Client: The target is a RelE/ParE family toxin from a type II toxin-antitoxin system in Bacillota. Its sequence is: MRVQWRSSAIKSLLELDNWRASLELPSIAGYLKNTIHSYFEQQDFSVYIPGRHVLIRNLPVDLRMVLISVGKSDPYKVFYRIVDNSIEIFLIRHPNQRPL

The starting minibinder has 89 residues: QDDEIITESEFLALLRENYRQQISRLRERIESRGISRSTLENIANDVQDQYDQMEAYRRSADDDLDEIIEDILELLEEFLEFLQRAANQ

The two are predicted to dock like this:
Amino acid sequence: MRVQWRSSAIKSLLELDNWRASLELPSIAGYLKNTIHSYFEQQDFSVYIPGRHVLIRNLPVDLRMVLISVGKSDPYKVFYRIVDNSIEIFLIRHPNQRPL
Amino acid sequence: QDDEIITESEFLALLRENYRQQISRLRERIESRGISRSTLENIANDVQDQYDQMEAYRRSADDDLDEIIEDILELLEEFLEFLQRAANQ
């Protein structure tokens, strides 16, 4: 399936990097983008749809949340939906960021 | 919902500017304060991983993205050289 990025997803990656900068950590947004893209390219959606359904106010009702690991210890929450044979990515969150 | 689809080129351009800003910020911090050798080495390892992943991504990316990707790789490479020099001080 083709991976498509919503502007909300890009905004959340940039906000994540600003949060990391306050902790004196280097940027990770590019690494996450590429990791997420590779993750979804490797999936066979005719066999398995990863993640669980979630309801987030002001976002589509058909979102799923999947955990995607970067390195050994920090899985990120990735919020997506499937539309017309495409994967639309809406939001990326670190588990230590405040809930929406 | 005022959300819209962003092109890969627009995404990479935003990431390039984000890399530029965050590298500049962290470099200034390192130059103005003592940062431990182990912390500098950890940062360098992370940046090396990001370089390697971006290079791997380039192999599957559309050719019209080559310039933006090369710009990002150059930013990461220059920062790696800086980190390695700083860690050897």
């Amino acid at each position: 399936m083709r991976v498509q990025w919503r502007s909300s997803a890009i905004k959340s990656l940039l906000e994540l990097d600003n949060w990391r900068a306050s902790l004196e950590l280097p940027s990770i947004a590019g690494y996450l983008k590429n990791t997420i893209h590779s993750y979804f390219e490797q999936q066979d959606f005719s066999v398995y749809i990863p993640g669980r359904h979630v309801l987030i106010r002001n976002l589509p009702v058909d979102l799923r949340m999947v955990l995607i690991s970067v390195g050994k210890s920090d899985p990120y929450k990735v919020f997506y939906r499937i539309v017309d044979n495409s994967i639309e990515i809406f939001l990326i969150r670190h588990p230590n960021q405040r809930p929406l | 919902q005022d959300d819209e689809i962003i092109t890969e080129s627009e995404f990479l351009a935003l990431l390039r500017e984000n890399y530029r800003q965050q590298i500049s910020r962290l470099r200034e911090r390192i130059e103005s304060r003592g940062i431990s050798r182990s912390t500098l080495e950890n940062i360098a390892n992370d940046v090396q991983d990001q370089y390697d992943q971006m290079e791997a991504y380039r192999r599957s990316a559309d050719d019209d993205l080559d310039e933006i990707i090369e710009d990002i790789l150059e930013l990461l490479e220059e920062f790696l050289e800086f980190l390695q020099r700083a860690a050897n001080q």

Where does it sit?

Consultant: It lies along the target's strand at Gln4 and Trp5, across the following helices, and against the loop bearing Glu24, Pro26 and Ser27. All structures and binding effects here are computed, not measured. Each trial mutates the best binder so far, called the baseline.

Client: What does mutating Gln22 to Glu do?

Consultant: It is predicted to weaken binding. Gln22, in the binder's first helix, hydrogen bonds to target Asn18 and rests against Ser27. Glutamate has a similar shape but adds charge and lacks the amide's hydrogen donor, which may matter. The variant cannot be placed reliably.

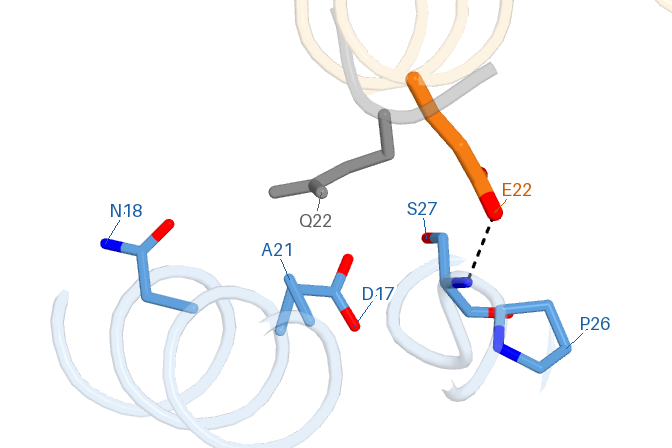
Binder Gln22 to Glu, with the old side chain gray, the new one orange, and target residues including Asn18 and Ser27 blue. Dashes in these pictures mark polar contacts in a single prediction; the description keeps to bonds found in a majority of the models.

Client: And Gln1 to Leu?

Consultant: It scores below the baseline. This terminal glutamine has no lasting target contact, and the variant's placement is uncertain, so contacts do not explain the drop.

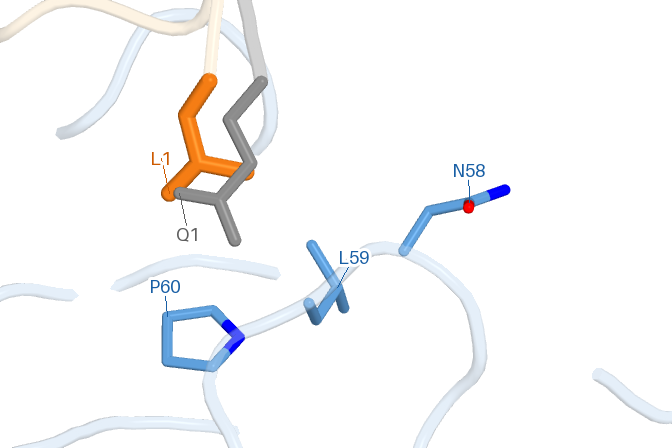
Binder Gln1 to Leu, with target Asn58, Leu59 and Pro60.

Client: How about Glu8 to Met?

Consultant: It scores level with the baseline and is not kept. In the first helix, a salt bridge to target Lys33 gives way to packing against the same lysine, suggesting that either interaction serves.

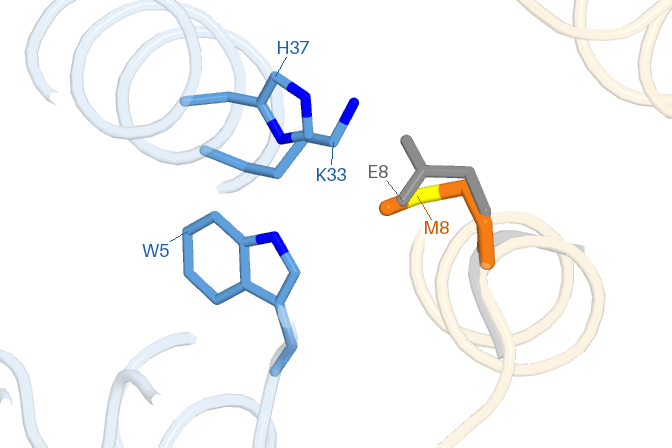
Binder Glu8 to Met, with target Trp5, Lys33 and His37.

Client: What about Gln22 to Arg?

Consultant: Predicted binding weakens. No dependable arrangement emerges, but the long, charged arginine may fit poorly where glutamine meets target Asn18 and Ser27.

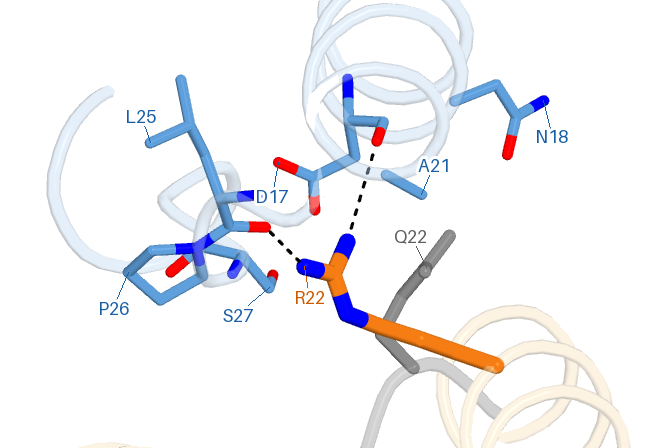
Binder Gln22 to Arg, with target Asp17, Asn18 and Ser27.

Client: And Gln22 to Lys?

Consultant: That also scores below the baseline, with its contacts unresolved. Since both charges fare worse, the spot beside target Asn18 seems to prefer a neutral amide.

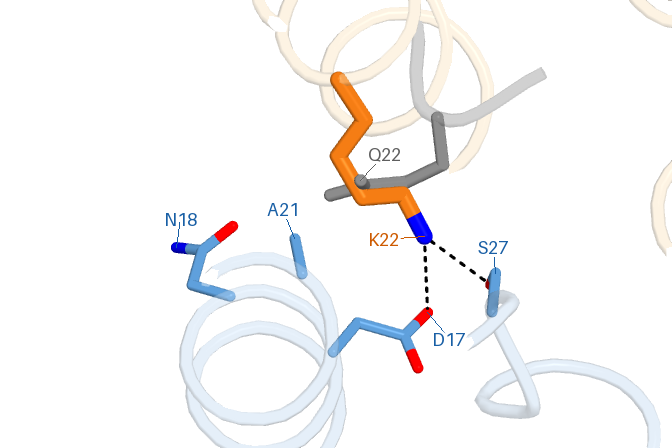
Binder Gln22 to Lys, with target Asp17, Asn18 and Ser27.

Client: What happens with the binder's Asn18 to Asp?

Consultant: It is predicted to strengthen binding and joins the baseline. This first-helix position still touches target Leu14 and hydrogen bonds to Ser27, but its hydrogen bond to target Asp17 becomes a close approach of two negative charges. Those would normally repel, so the gain has no evident explanation.

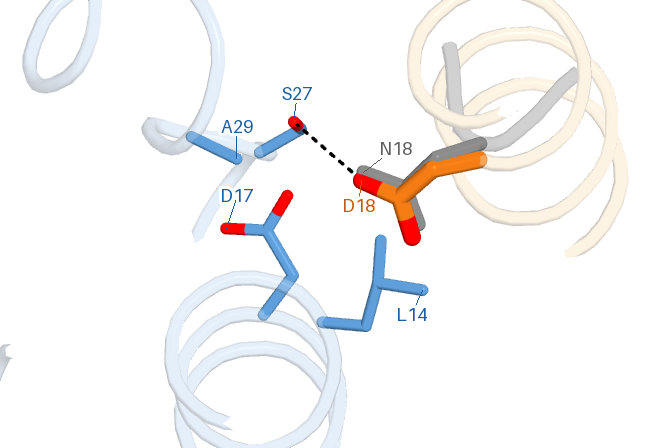
Binder Asn18 to Asp, with target Leu14, Asp17 and Ser27.

Client: How does Leu15 to Gln fare?

Consultant: It scores far below the baseline. Leu15, on the first helix, nestles against target Ala29, Gly30 and Lys33. The variant has no trustworthy placement; a polar amide probably suits that largely nonpolar surface badly.

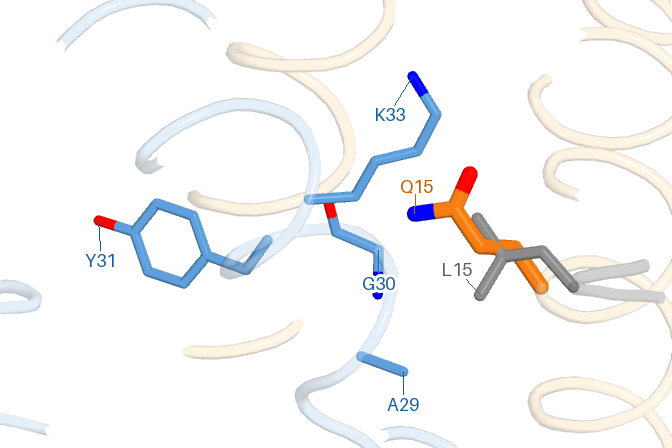
Binder Leu15 to Gln, overlaid on the earlier design's pose, with target Ala29, Gly30 and Lys33.

Client: And Ile5 to Pro?

Consultant: It is predicted to weaken binding. Ile5, in the binder's opening loop, lies against target Gln4 and Arg6, while its neighbors form backbone hydrogen bonds with the target. Proline may distort that pairing, though the variant's geometry is uncertain.

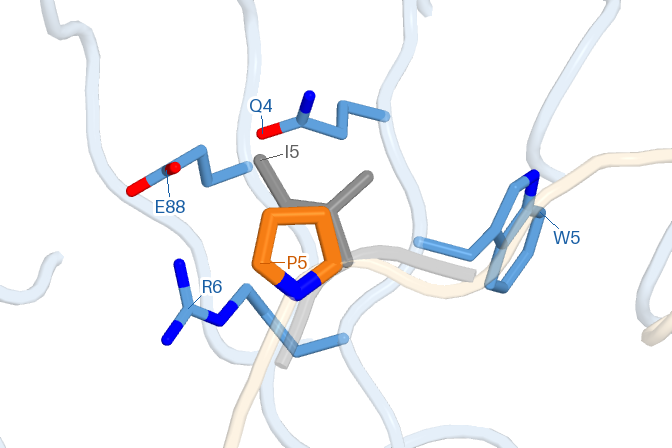
Binder Ile5 to Pro, with target Gln4, Trp5 and Arg6.

Client: What about Ile5 to Asp, Asp18 to Arg and Tyr19 to His together?

Consultant: The combination scores far below the baseline. It alters residues touching target Gln4 and Arg6, Leu14 and Asp17, and Gly30, respectively. The new contacts cannot be established, and no single mutation can be blamed.

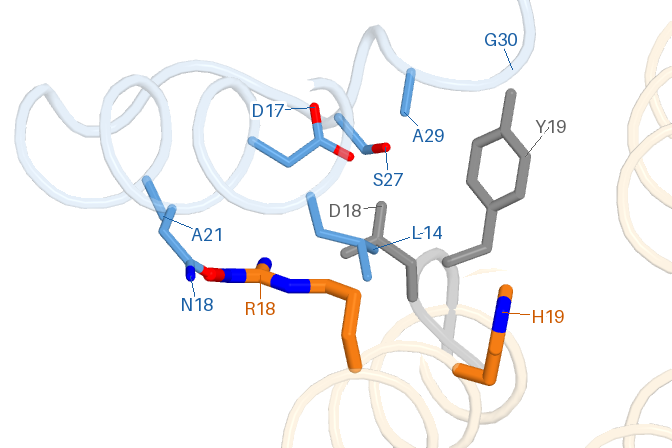
Binder Asp18 to Arg and Tyr19 to His, with target Leu14, Asp17 and Gly30.

Client: And Asp2 to Pro, Ile5 to Leu and Arg29 to Ile?

Consultant: Predicted binding is about unchanged, so the baseline stays. Position 2 only grazes target Ser7 either way. Leu5 keeps the packing against target Gln4 and Arg6 and adds Glu88. In the first helix, Ile29 gives up arginine's contact with target Glu24 and its hydrogen bond to the Ala21 backbone. The effects may be small or may cancel.

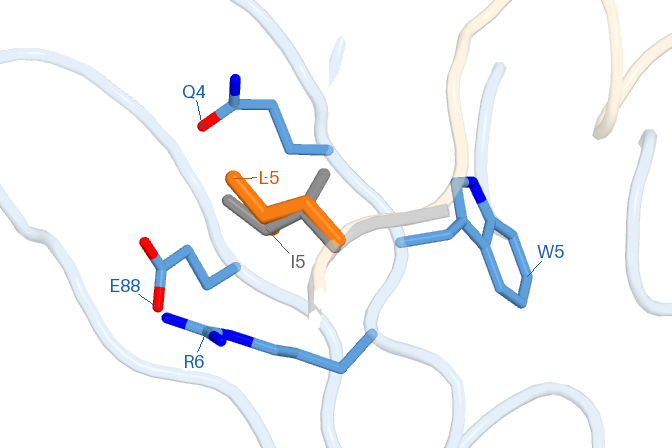
Binder Ile5 to Leu, with target Gln4, Arg6 and Glu88.

Client: What does Glu4 to Asp do?

Consultant: It scores about the same and is not retained. This loop residue loses one hydrogen bond to target Ser7 but keeps the one between their backbones, which probably depends little on side-chain length.

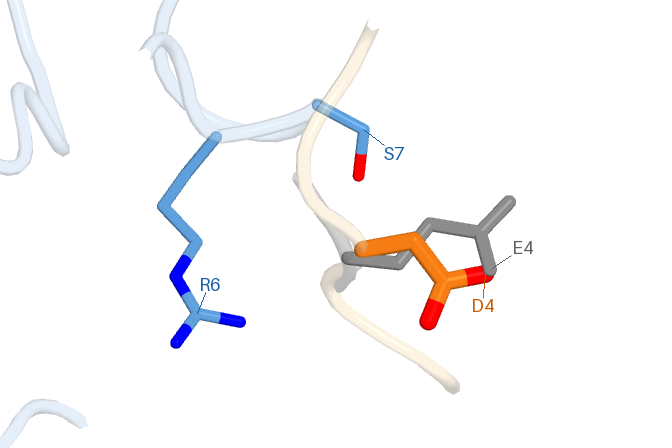
Binder Glu4 to Asp, with target Arg6 and Ser7.

Client: And Asp3 to Asn?

Consultant: It scores above the baseline and is carried forward. Either residue ties the opening loop to target Arg6, Ser7 and Ser8 through the same hydrogen bonds and packing, so the charge appears unnecessary. Elsewhere, binder Ile43 now meets target Pro26, but the local contacts do not explain the gain.

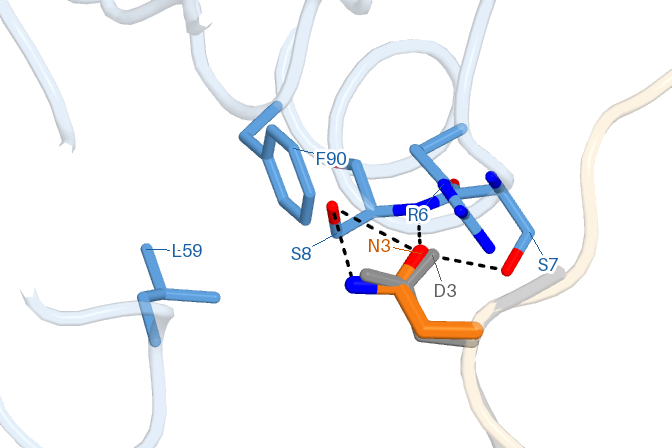
Binder Asp3 to Asn, with target Arg6, Ser7 and Ser8.

Client: How about Thr39 to Arg?

Consultant: It is predicted to strengthen binding greatly and enters the baseline. Thr39, in the second helix, has no consistent target contact, whereas arginine hydrogen bonds to the backbone of target Leu23 and Glu24. Its length and donor groups plausibly suit the carbonyls there. Binder Tyr19 meanwhile loses contact with target Ser27.

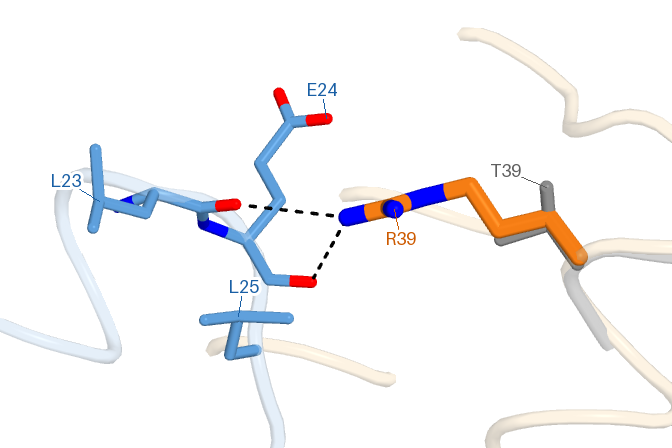
Binder Thr39 to Arg, with target Leu23, Glu24 and Leu25.

Client: What if the binder's Asp18 goes back to Asn?

Consultant: That scores below the baseline, so aspartate stays. Asparagine regains hydrogen bonds to target Asp17 and Ser27, and binder Tyr19 touches Ser27 again, but binder Arg33 loses its salt bridge to target Glu24. Both trials of this swap favor aspartate, despite its less attractive local chemistry.

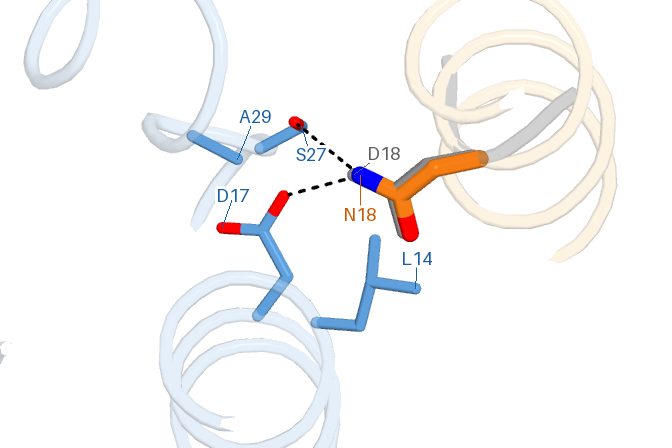
Binder Asp18 to Asn, with target Leu14, Asp17 and Ser27.

Client: And Gln50 to Asn?

Consultant: It scores on a par with the baseline, which keeps glutamine. The shorter side chain on the second helix still touches target Tyr31 but drops the hydrogen bond to the Ser27 backbone. Binder Asp18 and Tyr19 pick up contacts with that serine, perhaps compensating.

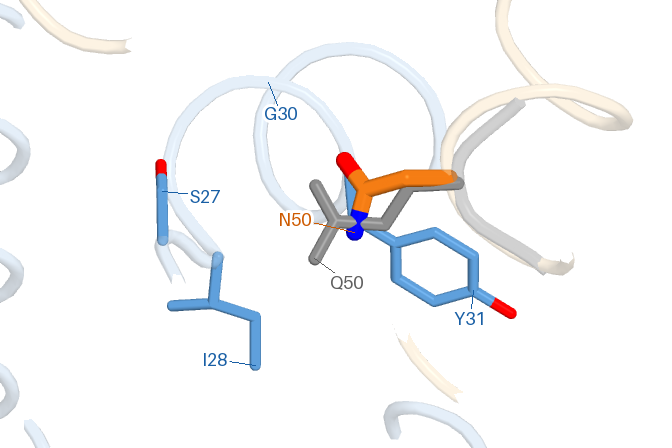
Binder Gln50 to Asn, with target Ser27 and Tyr31.

Client: What about Asp2 to Tyr, Phe11 to Leu and Asp46 to Phe?

Consultant: Together they are predicted to strengthen binding, and all are kept. Tyr2 loses a backbone hydrogen bond to target Ser7. Leu11, in the first helix, retains target Trp5, Ile10 and Lys33 but no longer reaches Leu13. In the second helix, Asp46 only brushes target Pro26, while Phe46 lies against Pro26, Ile28 and Tyr31.

Elsewhere, binder Ile6 and Leu15 gain packing with target Trp5 and Ile10, respectively. Binder Tyr57 hydrogen bonds to target Lys33, and binder Arg39 loses its bond to target Leu23. Covering a hydrophobic patch with Phe46 is a plausible benefit, but no trial isolates it.

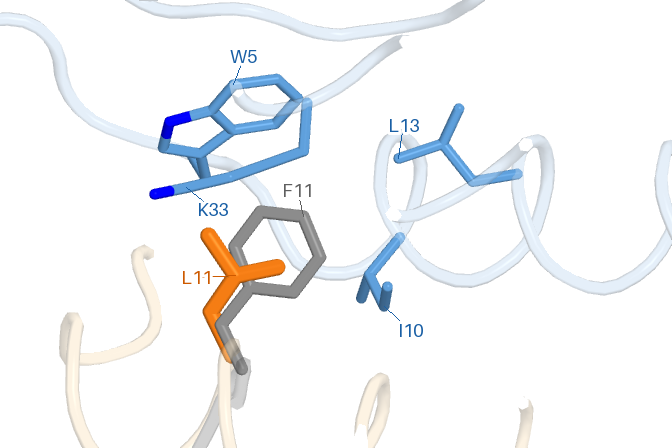
Binder Phe11 to Leu, with target Trp5, Ile10, Leu13 and Lys33.

Client: Which design is best overall?

Consultant: This one, which scores far above the start. It carries Asp2 to Tyr, Asp3 to Asn, Phe11 to Leu, Asn18 to Asp, Thr39 to Arg and Asp46 to Phe: QYNEIITESELLALLREDYRQQISRLRERIESRGISRSRLENIANFVQDQYDQMEAYRRSADDDLDEIIEDILELLEEFLEFLQRAANQ

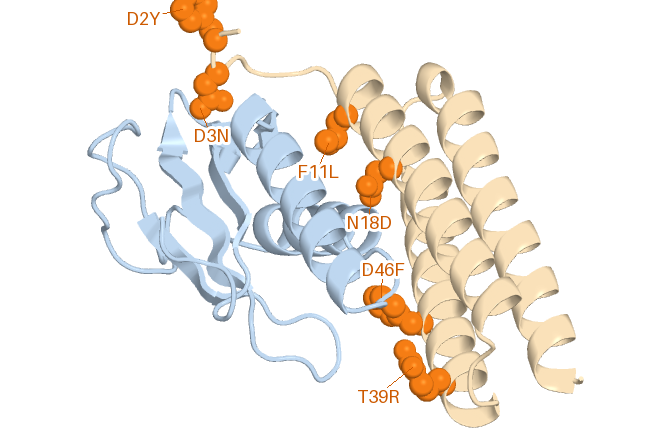
The final complex, with the target pale blue, the binder pale orange, and side chains differing from the start as orange spheres.

Client: So what does this target want from a binder?

Consultant: The predictions favor an opening loop that pairs with the backbone of target Trp5 and Ser7, with asparagine at binder position 3 and a branched hydrophobic residue at 5. On the first helix, they favor nonpolar side chains at 11 and 15 against target Ile10 and Lys33, aspartate at 18, and glutamine at 22 facing target Asn18.

On the second helix, they favor arginine at 39, the largest single-mutation gain, although its contacts do not persist in the final model. Phenylalanine at 46, over target Pro26, Ile28 and Tyr31, is supported only in combination. Positions 4, 8 and 50 tolerate the replacements tried. The predictions argue against charge at 22, a polar residue such as glutamine at 15, proline at 5 and leucine at 1.